# Fitting a minibinder to a pRiA4b ORF-3 family protein

The surface covered by the binder consisted mostly of loops, with a few strand positions, and mixed acidic side chains with aromatic rings. It belonged to a plasmid pRiA4b ORF-3 family protein from an Actinomycetes bacterium.

Target sequence: MAAETYVFRAGLGGFRGVSRKLAVRNDETLADLHQLLQFAFEWDDDHLYSFWLSGTFWDRQPGSEYTCPSPWPEPGVRSARVRLDRLGLRVGQKIAYVFDFGDEWRVRLTLAEIRPASAGACPPILDSRGEAPPQYGYDDEELAETA

Starting minibinder, 94 residues: QINKPIPITAKYKKKKDFSGYSSRLPEDLTDIPPGTYEVSFTIKEEGGEPIEAEGIVEVPIRGTYTILVLDAEIPDPDSKSEVLITITNMKKIN

Here is the predicted structure of the unmutated complex.
Amino acid sequence: MAAETYVFRAGLGGFRGVSRKLAVRNDETLADLHQLLQFAFEWDDDHLYSFWLSGTFWDRQPGSEYTCPSPWPEPGVRSARVRLDRLGLRVGQKIAYVFDFGDEWRVRLTLAEIRPASAGACPPILDSRGEAPPQYGYDDEELAETA
Amino acid sequence: QINKPIPITAKYKKKKDFSGYSSRLPEDLTDIPPGTYEVSFTIKEEGGEPIEAEGIVEVPIRGTYTILVLDAEIPDPDSKSEVLITITNMKKIN
């Protein structure tokens, strides 16, 4: 397959005006997209995550959920270690993402564009709007520094 | 209160007001009323031996678990590894 670039718009749930435009290669995985989301929203990658290709958070429909790779796979849930170009994604597709199942950082992704390989190299963050909120509240950061 | 052991993949969650592990709500627990439960469980890291423990689980109204808290006798909380928590007994305490 040619090395295409998938361009996603990523909106942070609950924070209107906080969004990122992200570029990943078609041969990268959902786990790689997770890493880019962590970087773009300044998270420490210290919790579990899932994607739902249905675009519906916590969708129980079989085959909708892709979760972080695990030595203990859950029945009916697929691994995020899957290439983007194996998922049948189309421009306009919506994907739900949750990071940290306790705090539930929600991101709604939209596949905005697929750029051909001839477009050349692309920085991973194409646009950044709004300041990322702190991952933890002020008191939580204090506790973590003193532990 | 449960008919069979319930396996849960979890990861350490650092918060000011608690220490413990977070996970998605497993299918086997979707019908459990929200509340605070005393649980008996085993916990293991990949390649490690299971350790028996007791703790508290908060079953939320929404679809995630946030907390397994035990009196500091759980495995190293500084580990970044996922753990397998297998709940063997649950008793609601509120």
């Amino acid at each position: 397959m040619a090395a295409e670039t998938y361009v996603f718009r990523a909106g942070l749930g609950g924070f209107r005006g906080v969004s990122r435009k992200l570029a990943v290669r078609n041969d990268e995985t959902l786990a790689d997209l997770h890493q880019l989301l962590q970087f773009a929203f300044e998270w420490d990658d210290d919790h579990l995550y899932s994607f739902w290709l249905s675009g519906t958070f916590w969708d129980r429909q079989p085959g909708s959920e892709y979760t972080c790779p695990s030595p203990w796979p859950e029945p009916g849930v697929r691994s995020a270690r899957v290439r983007l170009d194996r998922l049948g994604l189309r421009v306009g597709q919506k994907i739900a993402y949750v990071f940290d199942f306790g705090d539930e950082w929600r991101v709604r992704l939209t596949l905005a564009e697929i750029r051909p390989a001839s477009a050349g190299a692309c920085p991973p963050i194409l646009d950044s709007r709004g300041e990322a909120p702190p991952q933890y509240g002020y008191d939580d950061e204090e506790l973590a520094e003193t532990a | 209160q449960i008919n069979k052991p319930i396996p849960i993949t979890a990861k350490y969650k650092k918060k000011k007001d608690f220490s413990g592990y977070s996970s998605r709500l497993p299918e086997d627990l979707t019908d459990i009323p929200p509340g605070t439960y005393e649980v008996s469980f085993t916990i293991k890291e990949e390649g490690g031996e299971p350790i028996e423990a007791e703790g508290i689980v908060e079953v939320p109204i929404r679809g995630t678990y946030t907390i397994l808290v035990l009196d500091a006798e759980i495995p190293d909380p500084d580990s970044k590894s996922e753990v397998l928590i297998t709940i063997t007994n649950m008793k609601k305490i509120n």

All structures and binding effects described here were computed, and none was measured in a laboratory. Each mutant was made from the template, meaning the best design up to that point. Residues belong to the binder unless marked as the target's.

## 1. K15R

K15, in the first strand, formed a salt bridge with target D103. Against the target, the K15R form was predicted to perform worse than the template. It could not be placed reliably, so no contacts explained why keeping the positive charge was not enough.

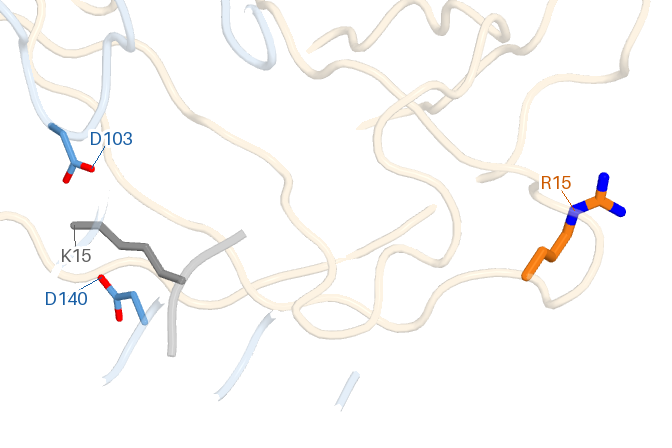
K15R overlaid on the template's pose, with the old side chain gray, the new one orange, and target D103 and D140 blue. Each close-up shows one of several predicted models, with close polar atoms joined by dashes; the text goes by what most predictions agree on, which may be fewer bonds.

## 2. T9I

T9, also in the first strand, hydrogen-bonded to the backbone of target W72. Relative to the template, T9I weakened the predicted association, and the binding geometry became uncertain. Isoleucine lacks threonine's hydroxyl, so losing that bond may have mattered in this setting.

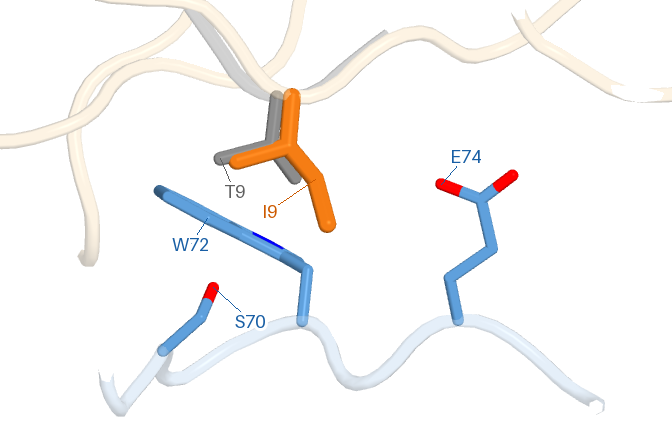
T9I beside target S70, W72 and E74.

## 3. T9I, K15R and Y65K

Both previous substitutions were combined with Y65K, at a loop position without lasting target contact. Put simply, this binder was expected to stick about as before, and the template stayed.

I9 lay against target W72 and E74, while R15 paired with target D103 and touched target Y136. Two individually unfavorable substitutions were tolerated here, suggesting that their effects depended on context.

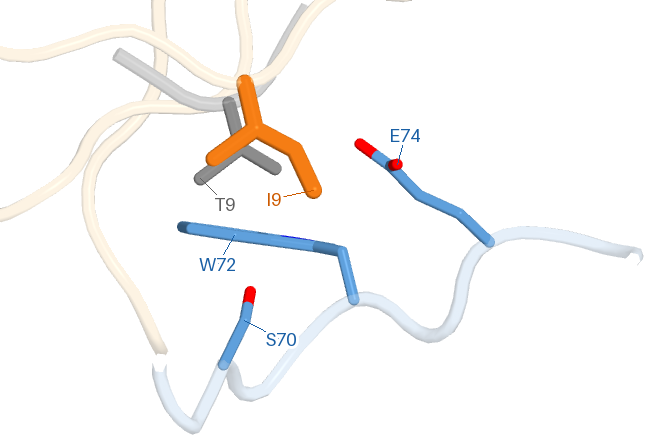
T9I with target S70, W72 and E74.

## 4. Y65K

The loop residue Y65, which had no consistent partner, was now replaced alone. Computed binding after Y65K was on par with that of the template, which was retained. K65 reached target W58 and binder K16 met target Y138, but these added contacts brought no evident benefit.

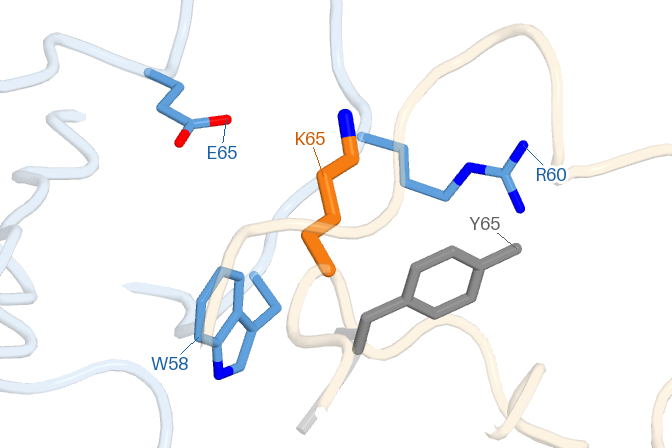
Y65K near target W58, R60 and E65, with the template overlaid on the new pose.

## 5. S23N, E46Y and E82K

S23, in the second strand, grazed target L48 and F101. In the loops, E46 rested on target P71 and W72, while E82 touched target L48 and hydrogen-bonded to target S70. With S23N, E46Y and E82K, the modelled association seemed to deteriorate.

No dependable arrangement emerged. The charge reversal at 82 or the ring at 46 might have disturbed the fit, but no substitution was tested separately.

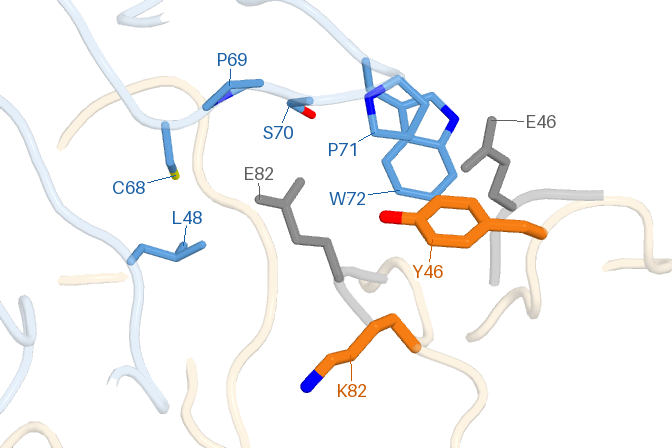
E82K and E46Y overlaid on the template's pose, near target L48, S70, P71 and W72.

## 6. E27P and T64N

Both positions lay in loops. E27 only brushed target R60, whereas T64 touched target W58 and hydrogen-bonded to target E104 and the backbone of target F101. Modelled in complex, this mutant was seemingly a far stronger binder, and it became the template.

P27 settled against target V77, while N64 only skimmed target W58 and R60. Binder S22 gained a hydrogen bond to the backbone of target G102; T9 lost its bond to target W72, and K13 its contact with target G102. Proline may have stiffened the loop, or replacing T64 may have let the binder reseat. Neither could be credited alone.

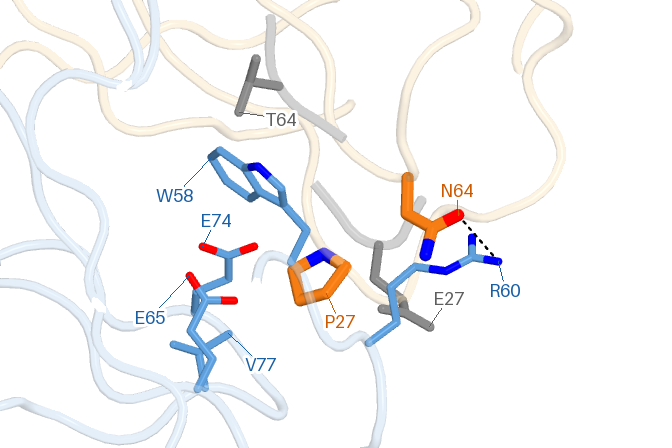
T64N and E27P near target W58, R60 and V77, with the earlier binder overlaid on the new pose.

## 7. S22F and E82W

S22, in the second strand, held the new bond to target G102, and E82 touched target L48. The doubly substituted form was predicted to perform far worse than the template.

F22 scarcely reached target L48, although W82 spread over target L48 and C68 through W72. The broader contact perhaps failed to repay the loss of serine's hydrogen bond or the cost of fitting two bulky rings.

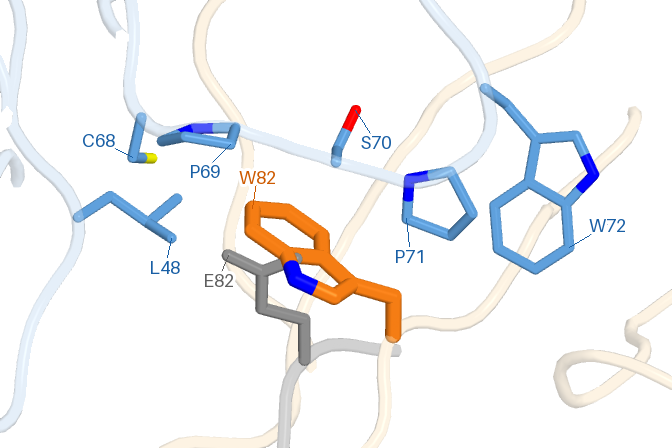
E82W with target L48 and C68 through W72.

## 8. K15R and P26R

K15 paired with target D103, and the loop residue P26 lightly touched target E74. Relative to the template, K15R with P26R greatly weakened the computed association.

R15 lost the salt bridge and only grazed target Y136, while R26 made glancing contact with target E74 and P75. The missing charge pair and a looser loop could both have contributed.

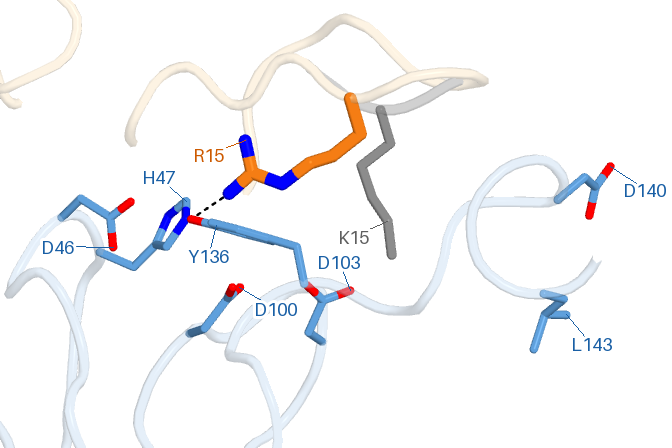
K15R among target D100, D103, Y136 and D140.

## 9. T9I, L29Q and Y65K

In this template, T9 hydrogen-bonded to target S70 and touched target W72, Y65 leaned on target W58, and the loop residue L29 had no regular partner. The three substitutions were predicted to make the binder stick more tightly, and all were carried forward.

I9 lay against target W72 and E74, and K65 had no lasting contact. Q29 made a backbone hydrogen bond with target R60, which also gained a salt bridge from binder D31. Engaging that arginine plausibly helped, although L29Q was never tested alone.

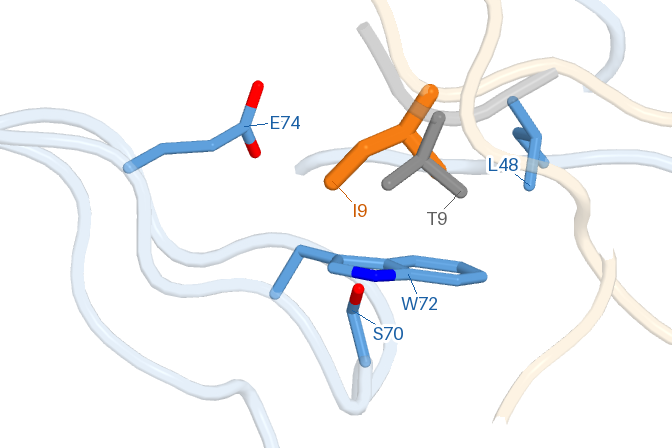
T9I amid target L48, S70, W72 and E74.

## 10. R24Q and E46L

R24, in the second strand, lay against target W58 and F101 and formed salt bridges with target E65 and E74. E46 touched target P71 and W72. Predicted binding after R24Q and E46L was far worse than that of the template.

The mutant found no trustworthy placement. Neutral glutamine cannot form arginine's salt bridges, a likely cost, though E46L may have shared the blame.

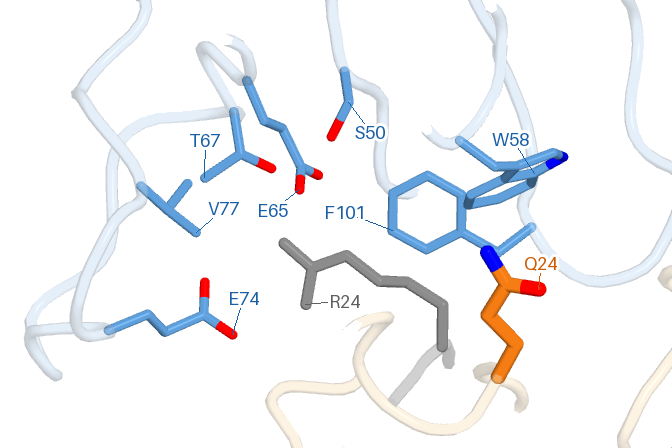
R24Q overlaid on the template's pose, near target W58, E65, E74 and F101.

## 11. D31N

D31, in a loop, formed the salt bridge with target R60. With D31N, the modelled association seemed to hold, and the template was kept.

N31 had no stable partner, and binder P27 and Q29 also lost contacts with target R60. That network thus appeared dispensable, which cautioned against using it to explain mutant 9.

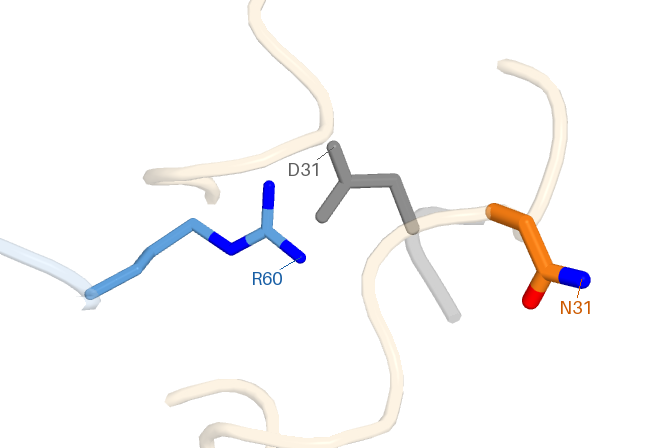
D31N and target R60.

## 12. P26D

P26 made only marginal contact with target E74. In the modelled complex, the P26D mutant was seemingly a far weaker binder, and its position was poorly defined. Since the mutant carrying the oppositely charged arginine here had also fared badly, proline's restraint on the backbone may have mattered more than charge.

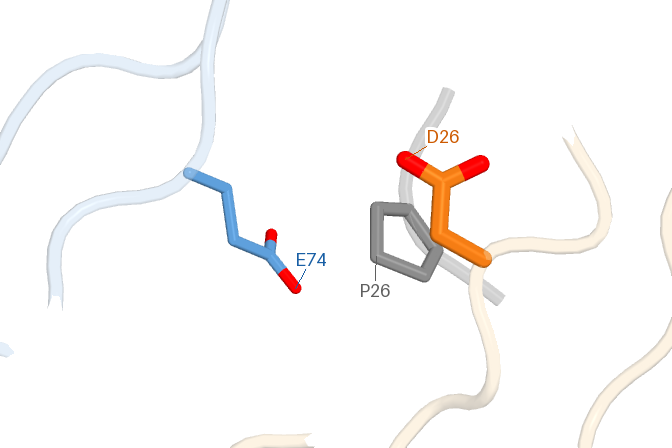
P26D beside target E74.

## 13. D28N

D28, in the same loop, brushed target P75. The D28N form was predicted to perform better than the template and replaced it.

N28 touched target R60 and P75 only faintly, so contacts did not explain the gain. Removing a negative charge near an acidic surface was one possible reason.

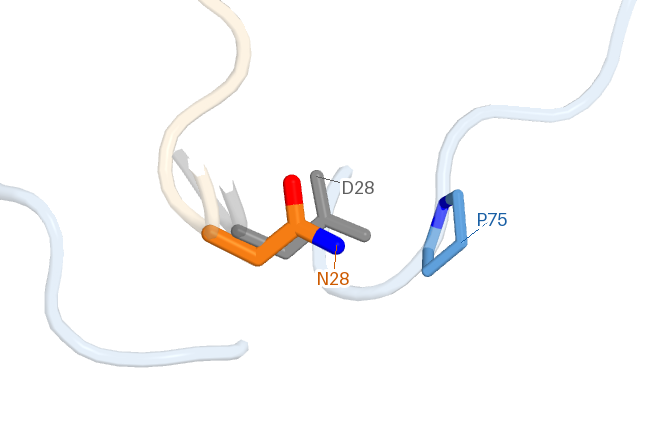
D28N beside target P75.

## 14. K13R

K13, in the first strand, touched target H47 and formed salt bridges with target D100 and D103. Relative to the template, K13R weakened the predicted association.

R13 kept those partners and added target G102, but binder T66 lost its hydrogen bond to the backbone of target F101. The larger guanidinium group may have shifted the binder.

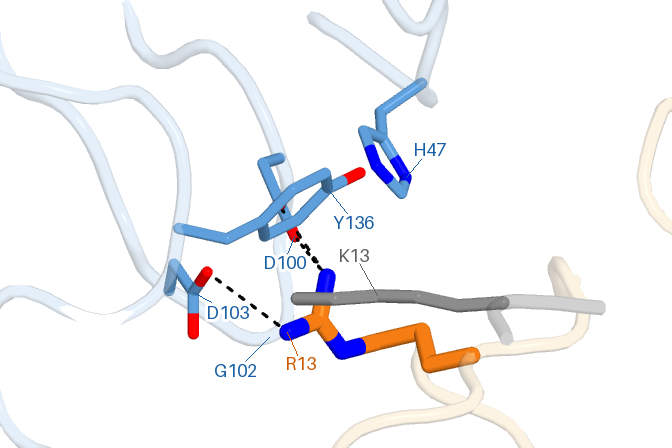
K13R with target H47, D100, G102 and D103.

## 15. P7K

P7, in the first strand, had no persistent target contact. P7K was expected to make the binder stick much less tightly. No reliable complex was available to explain this; the proline perhaps shaped the strand that presented I9, K13 and K15.

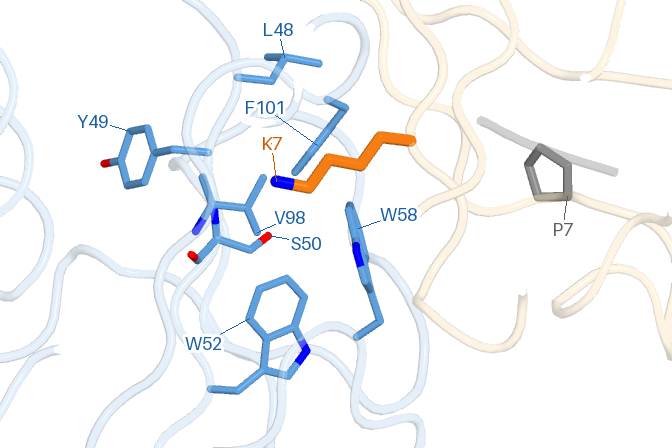
P7K overlaid on the template's pose, with target L48, S50, W58 and F101.

## 16. K13R and K15R

Both lysines paired with target D103; K13 also engaged target H47 and D100, and K15 touched target Y136. Computed binding after the two substitutions was worse than that of the template.

R13 kept its partners and added target G102, R15 bridged target D103 and D140, and binder I9 lost contact with target S70. Fit apparently counted for more than an added salt bridge.

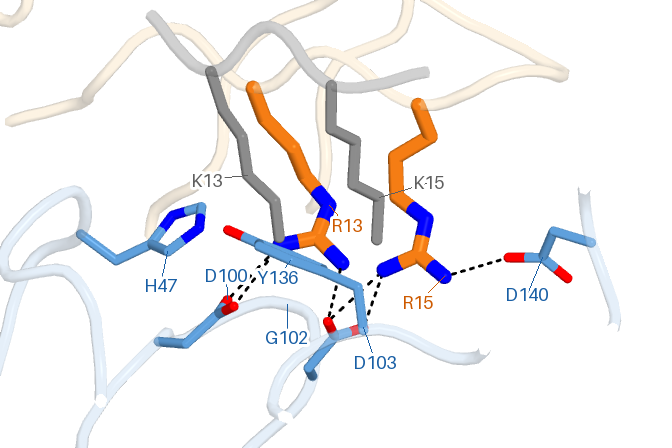
K13R and K15R near target H47, D100, D103, Y136 and D140.

## 17. I9T and K13R

I9 rested on target S70, W72 and E74, and K13 engaged target H47, D100 and D103. With I9T and K13R, the modelled association seemed to deteriorate.

T9 touched only target W72, while R13 retained lysine's partners. Because K13R was unfavorable alone, the effect of restoring threonine remained unclear.

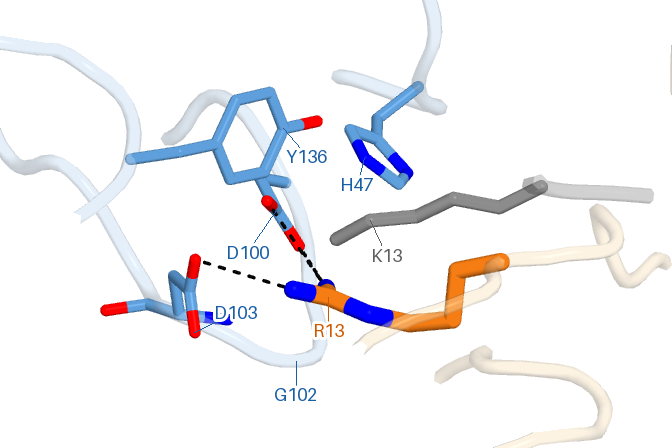
K13R beside target H47, D100 and D103.

## What the target wanted from a binder

The best design was mutant 13, carrying T9I, E27P, D28N, L29Q, T64N and Y65K. It was predicted to bind far better than the starting design, with a confidently modelled interface.

Final sequence: QINKPIPIIAKYKKKKDFSGYSSRLPPNQTDIPPGTYEVSFTIKEEGGEPIEAEGIVEVPIRGNKTILVLDAEIPDPDSKSEVLITITNMKKIN

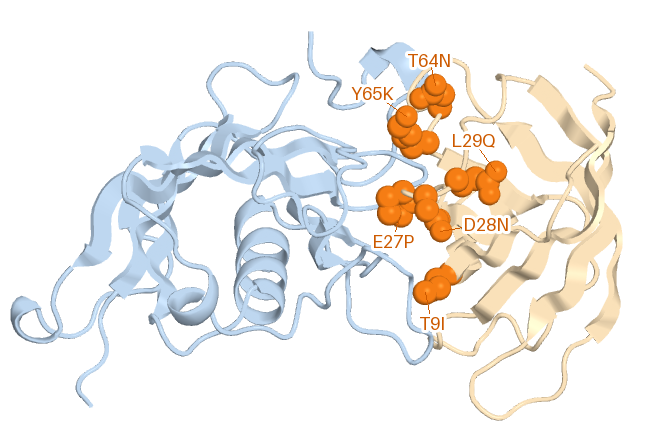
The final complex, with the target pale blue, the binder pale orange, and side chains differing from the start as orange spheres.

The predictions favored positive side chains facing the target's acidic patches: lysines at 13 and 15 by target D100 and D103, and arginine at 24, which joined salt bridges to target E65 and E74 with packing against target W58 and F101. Around these, binder I9, E46 and L84 covered target W72, binder K11 and E82 covered target L48, and binder T66 bonded to the backbone of target F101. Isoleucine suited position 9 only alongside other substitutions.

In the loops, the predictions favored proline at 26, proline at 27 together with asparagine at 64, and neutral asparagine at 28. The salt bridge to target R60 appeared optional. They disfavored replacing P7 or P26, exchanging K13 or K15 for arginine, and the combinations that put large rings at 22 and 82 or altered R24 or E46.